Target, large subunit ribosomal protein L7A: MHRLKQEPKVIGTKQTIRALDKGIAETLFVAKNAQKQVTLRALELAERQGIDVVFVDTMEELAKACEVEVETATAALIKN

Starting nanobody, numbered sequentially along the chain: EVQLVESGGGLVQPGGSLRLSCAASGYTFSFFPMGWYRQAPGKGREFVAAIEYRVPPNYADSVKGRFTISRDNSKNTVYLQMNSLRAEDTAVYYCAASDTLTPDFSYWGQGTQVTVSS

Backbone model:
Amino acid sequence: MHRLKQEPKVIGTKQTIRALDKGIAETLFVAKNAQKQVTLRALELAERQGIDVVFVDTMEELAKACEVEVETATAALIKN
Amino acid sequence: EVQLVESGGGLVQPGGSLRLSCAASGYTFSFFPMGWYRQAPGKGREFVAAIEYRVPPNYADSVKGRFTISRDNSKNTVYLQMNSLRAEDTAVYYCAASDTLTPDFSYWGQGTQVTVSS
Repeated sequence: MHRLKQEPKVIGTKQTIRALDKGIAETLFVAKNAQKQVTLRALELAERQGIDVVFVDTMEELAKACEVEVETATAALIKN
Repeated sequence: EVQLVESGGGLVQPGGSLRLSCAASGYTFSFFPMGWYRQAPGKGREFVAAIEYRVPPNYADSVKGRFTISRDNSKNTVYLQMNSLRAEDTAVYYCAASDTLTPDFSYWGQGTQVTVSS
């Protein structure tokens, strides 16, 4: 979780999926309480690519780690 | 629509074994928790086992060492291997699935009867 505050990242499901599609995501963060309609595609892409997946208990906790005010279902660290 | 269909229940003698299957349809459950619950007549629904993504399976104390939950993601199916069955294992067994990564189950199958009797 410390890495989300200090490292390049994308926040939110649309941007996270885009980063995964481009092959520039290093680590996927997923909120466990988010609906599968929102998280499933990101999980599938991460599994296919062998990307590390970090689970966060709630969308509120992930939003706090990303320093945003909006509930956040997914985020990703970006490769340098 | 998500559908869960249990099979494999039946009548078995004490000490015997059964394998329950739960086929899921409607989308892939490989990342989302699935589990088994049971309900004996006149009692509430009781947790039996759950399997989660990248987490060791969890079991009720009453079945540890005798029951094994497993998953075949290619078939979108979860299994419950029940060994050393006892009379108190008699119940309707329900498959359950979550639509989040928490084991807060919101989808349920119709149930399959397991009867352990001499």

All structures and effects on binding described here are computed rather than measured.

## T28→W

The prediction for T28→W in the binder's CDR1 is that binding goes down. T28 only grazes target L40, and the variant has no reliable pose. Tryptophan may be too bulky for this edge of the site. The starting design remains the reference.

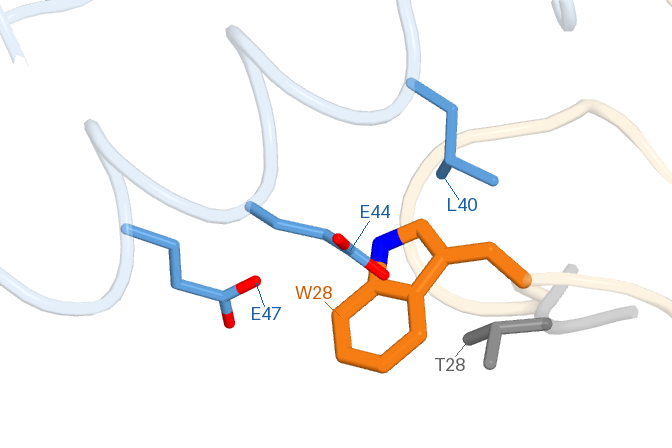
T28→W near target L40, E44 and E47, with the old side chain gray, the new one orange and target residues blue. Only one of the repeated predictions is pictured each time, with dashes for its possible hydrogen bonds; the text follows the consensus of the predictions, so the two can differ.

## L101→F

Against the reference, L101→F in CDR3 is predicted to bind more weakly. L101 makes a backbone-to-backbone hydrogen bond with target K32 and rests against K32, L43 and F55. The variant cannot be placed with confidence. Phenylalanine is also hydrophobic, but its rigid ring may fit this space poorly.

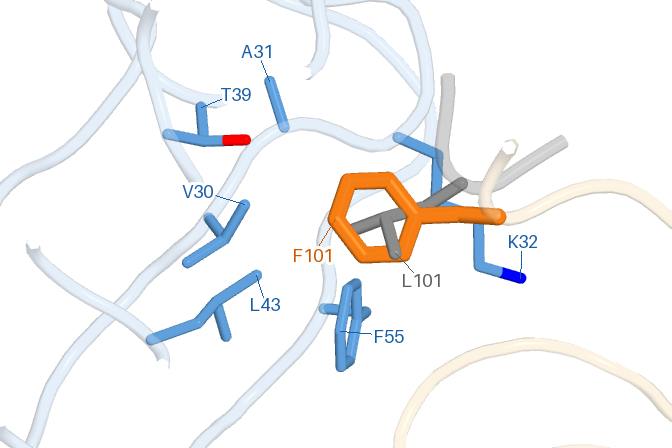
L101→F with target K32, L43 and F55.

## F31→Y

The F31→Y variant shows reduced predicted binding. F31, in CDR1, lies along a target helix, touching L40, L43, E44 and E47. No dependable pose emerges with tyrosine, whose hydroxyl may be hard to accommodate there.

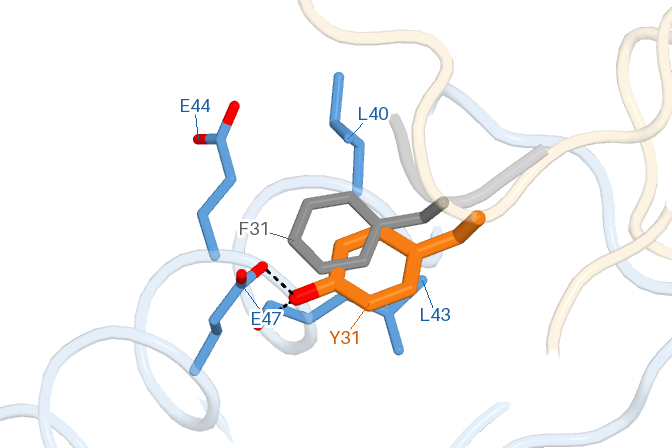
F31→Y with target L40, L43, E44 and E47.

## L101→A

The L101→A variant is expected to bind the target much worse, and its pose is uncertain. Alanine is probably too short to reach target L43 and F55 as leucine does. With a larger and a smaller residue both losing, the position appears sensitive to fit.

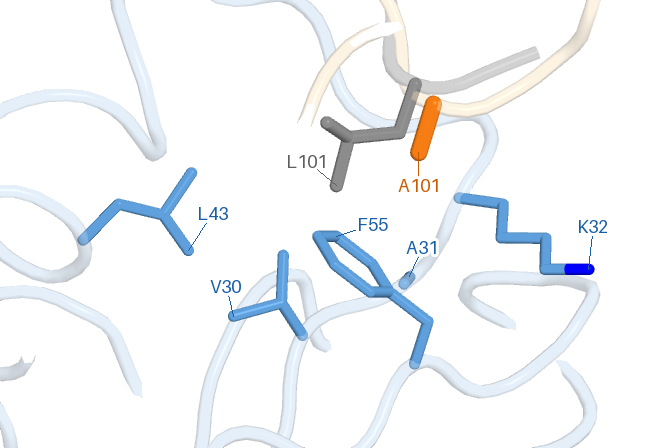
L101→A with target K32, L43 and F55.

## T28→I

After T28→I, the modelled interface is far less stable. Isoleucine might seem a natural partner for target L40, which threonine hardly reaches, yet no trustworthy pose results. Together with the tryptophan result, this suggests that added hydrophobic bulk does not suit position 28.

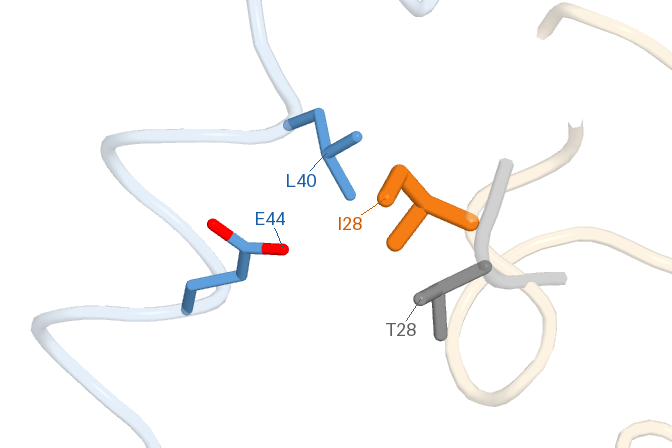
T28→I near target L40 and E44, with the variant laid onto the earlier design's pose.

## F31→W and D99→E

The prediction for F31→W with D99→E is that binding drops. The first change enlarges the ring lying on the target helix. The second lengthens a CDR3 residue that touches target K36 and shares a backbone hydrogen bond with it. The resulting pose is unreliable, and neither change can be singled out.

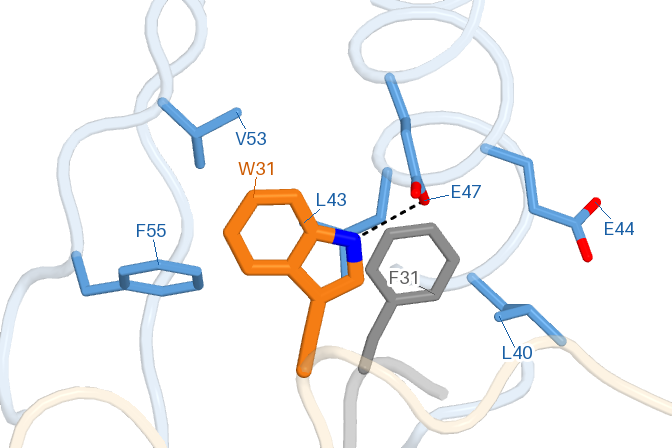
F31→W with target L40, L43, E44, E47 and F55.

## F31→Y and Y53→R

Compared with the reference, F31→Y with Y53→R is predicted to be much weaker. Y53, in CDR2, hydrogen-bonds to target E47 and leans on F55. Arginine could in principle pair with E47, but the variant has no settled pose. F31→Y alone loses less, so the arginine probably adds to the damage.

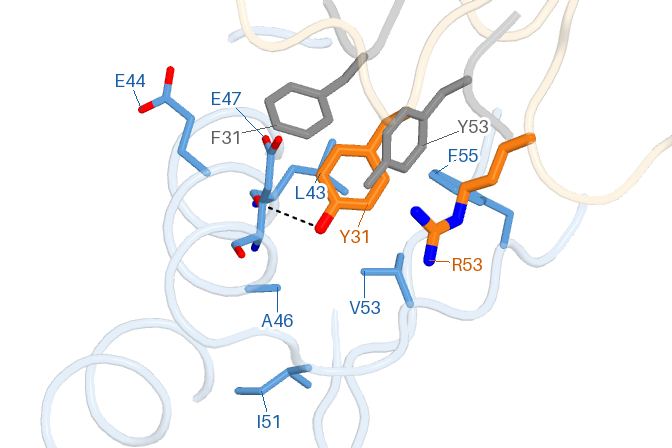
F31→Y and Y53→R with target L43, E44, E47 and F55.

## Y53→F and S98→K

The variant with Y53→F and S98→K shows greatly reduced predicted binding. Phenylalanine lacks the hydroxyl that bonds to target E47, while lysine puts a positive charge where CDR3's S98 brushes target K36. Charge repulsion is plausible, but with two changes and an uncertain pose, the cause stays open.

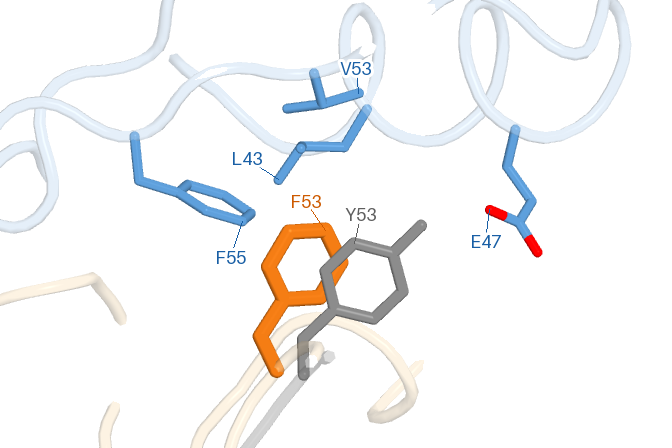
Y53→F near target L43, E47 and F55, with the variant laid onto the earlier design's pose.

## F29→A and F32→Y

With F29→A and F32→Y in CDR1, the binder is expected to bind the target better. F29 only skims target K36, and A29 makes no lasting contact. F32 touches only K36, whereas Y32 packs against K36, L40 and L43 and hydrogen-bonds to T39 and the backbone of K36 and L40.

Tyrosine's combination of ring and hydroxyl is a plausible source of the gain, although neither change is tested alone. Both carry forward into the new reference.

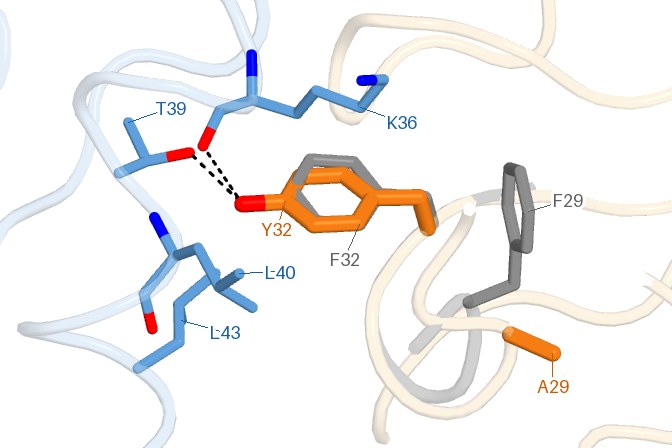
F32→Y and F29→A with target K36, T39, L40 and L43.

## D99→Y

D99→Y leaves the modelled interface far less stable. The backbone hydrogen bond to target K36 is present before and after, so the contacts do not explain the loss. A large ring may simply sit badly in this part of CDR3.

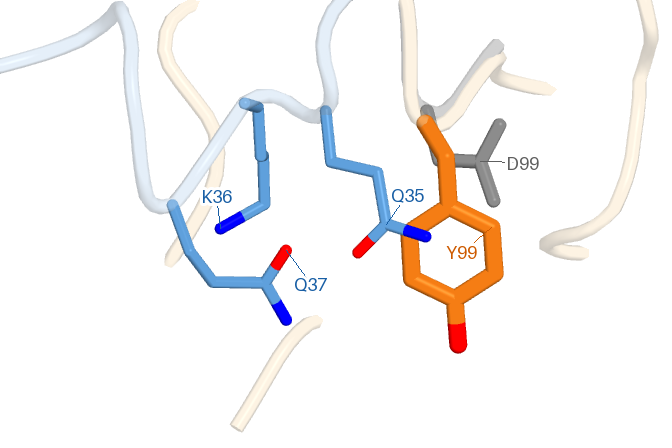
D99→Y with target Q35, K36 and Q37.

## S30→R

For S30→R in CDR1, predicted binding goes up. Serine has no stable contact, while the long, positive arginine forms a salt bridge with target E47. The binder's R54 loses its own bridge to E47, so the glutamate effectively changes partners. R30 joins the reference.

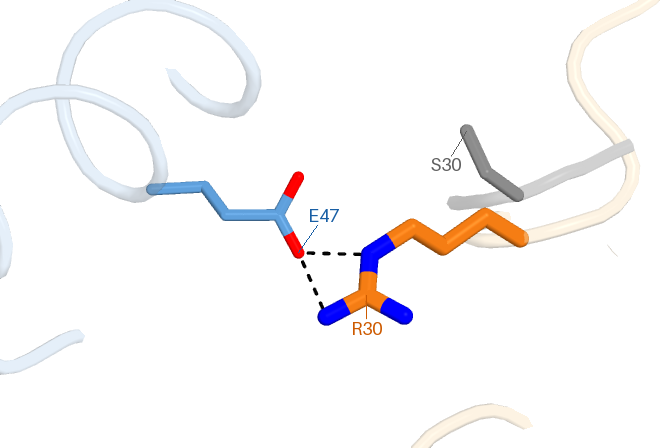
S30→R with target E47.

## T100→A

Relative to the reference, T100→A in CDR3 is predicted to be much weaker. Threonine touches N33 and A34 in a target loop, and alanine keeps only N33. The extra side-chain atoms probably help CDR3 sit snugly against that loop.

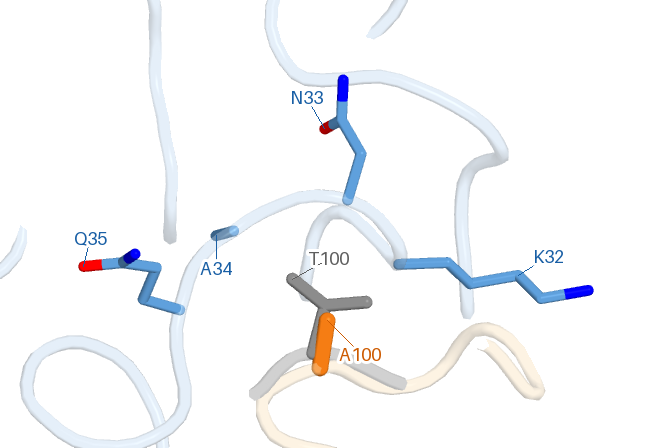
T100→A with target K32, N33, A34 and Q35.

## Y32→V

The Y32→V variant shows sharply reduced predicted binding and has no convincing pose. Y32 packs against target K36, L40 and L43 and hydrogen-bonds to T39 and the L40 backbone. Valine has neither the reach nor the hydroxyl to do the same, which supports a central role for this tyrosine.

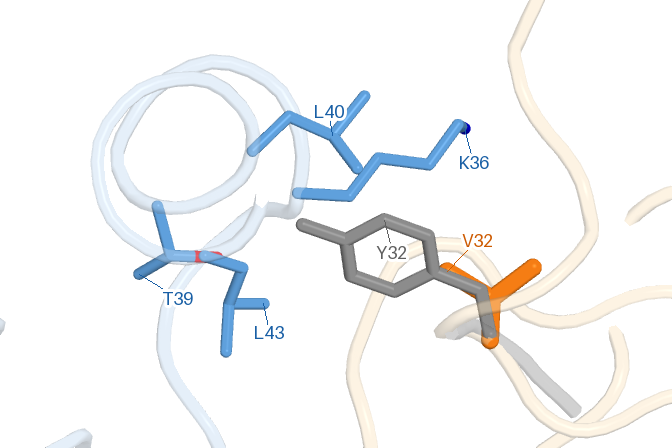
Y32→V with target K36, T39, L40 and L43.

## D99→Q

The D99→Q variant is expected to bind about as well as the reference. The backbone hydrogen bond to target K36 persists. The negative charge therefore seems dispensable, and a modest polar side chain is tolerated where tyrosine is not. The reference keeps D99.

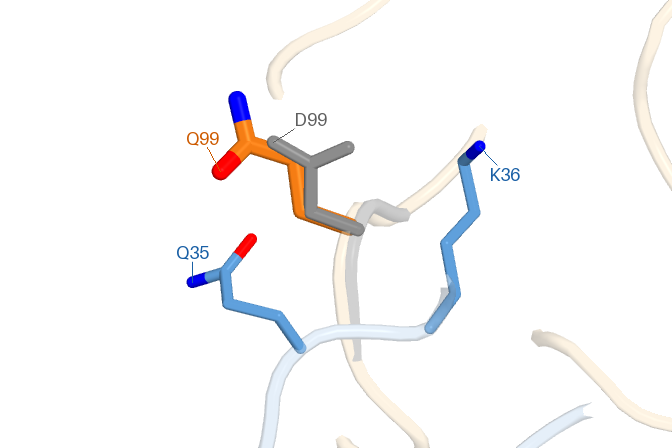
D99→Q with target Q35 and K36.

## T28→D

After T28→D, the modelled interface is more stable. Threonine by now packs against target L40, and aspartate does too, despite bringing its negative charge close to target E44. The salt bridge with target E47 passes from the binder's R30 back to R54.

These contacts do not clearly explain the gain, though a small polar residue may suit this edge better than the hydrophobic ones tried in the starting design. D28 is carried forward.

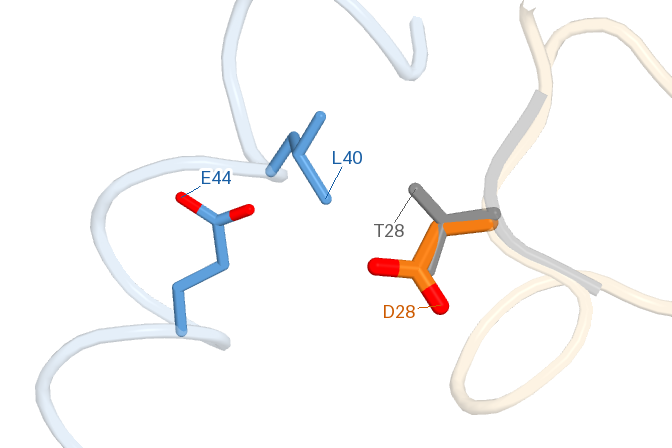
T28→D with target L40 and E44.

## Y53→M

The prediction for Y53→M is that binding rises. Methionine keeps the contact with target F55 and gives up the hydrogen bond to E47. The binder's R54 also leaves E47, instead lying against F55 and hydrogen-bonding to the backbone of target V53. The binder's L101 loses a contact with target V30.

A flexible, nonpolar side chain may let CDR2 settle against this target strand. This variant becomes the reference.

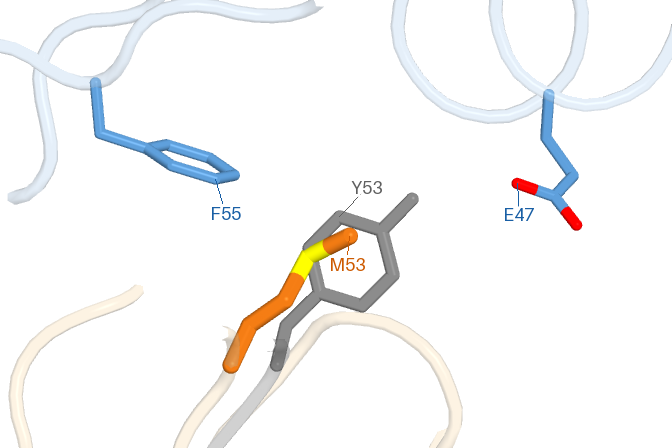
Y53→M with target E47 and F55.

## R30→G

Against the reference, R30→G is predicted to be far weaker. R30 now only brushes target E44 and E47, and glycine makes no consistent contact, so direct contacts hardly account for a loss this large. Removing a positive charge near the glutamates, or loosening CDR1 with glycine, could contribute.

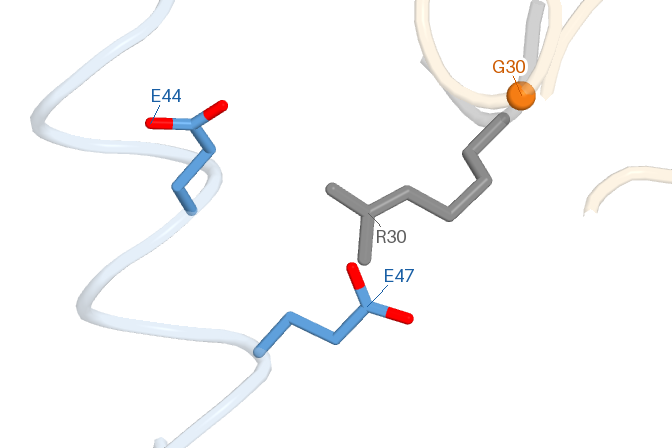
R30→G with target E44 and E47.

## L101→V and Y107→F

The variant with L101→V and Y107→F in CDR3 shows much lower predicted binding. V101 still touches target K32 and F55 but loses L43 and the backbone hydrogen bond to K32. F107 touches target K36 just as Y107 does.

Elsewhere, the binder's R30 gains a salt bridge with target E44, but E52 loses its bridge to target K32, R54 leaves target F55, and T100 leaves target A34. The shorter valine is the likelier cause, given the other results at 101, though it is not tested alone. Neither change is kept.

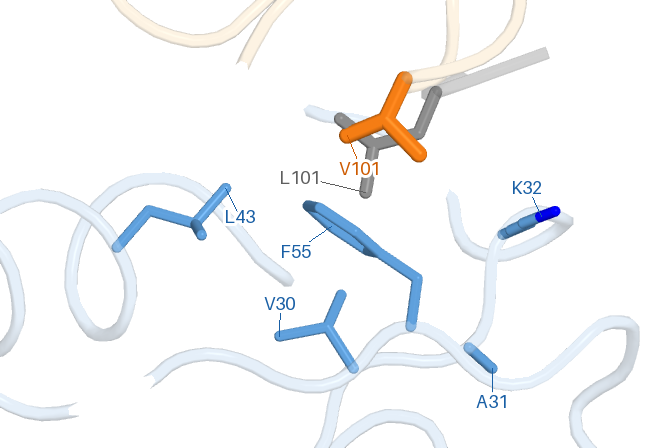
L101→V with target K32, L43 and F55.

## What the predictions favor

The best design carries T28→D, F29→A, S30→R, F32→Y and Y53→M. It is predicted to bind far better than the starting design, and its interface is modelled with confidence.

Final sequence: EVQLVESGGGLVQPGGSLRLSCAASGYDARFYPMGWYRQAPGKGREFVAAIEMRVPPNYADSVKGRFTISRDNSKNTVYLQMNSLRAEDTAVYYCAASDTLTPDFSYWGQGTQVTVSS

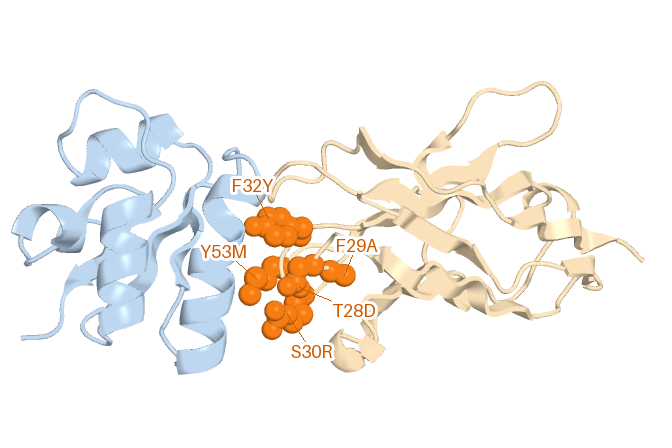
The final complex, with the target pale blue, the binder pale orange and side chains that differ from the start as orange spheres.

Along the target helix from K36 to E47, the predictions favor two aromatic residues in CDR1: phenylalanine at 31 for packing, and tyrosine at 32 for both packing and hydrogen bonds. Nearby, they prefer a small polar residue such as aspartate at 28, and arginine at 30 near the target's glutamates.

In CDR3, they favor leucine at 101 to span target K32, L43 and F55, and threonine at 100 against target N33 and A34. Binder positions 101 and 99 make backbone hydrogen bonds to target K32 and K36 respectively, and 99 accepts aspartate or glutamine. In CDR2, flexible methionine at 53 is favored against target F55, with R54 alongside it and E52 paired with target K32.

The predictions argue against hydrophobic bulk at binder position 28, larger rings at 31, tyrosine at 99, trimming the side chains at 30, 32 or 100, and making 101 either larger or smaller.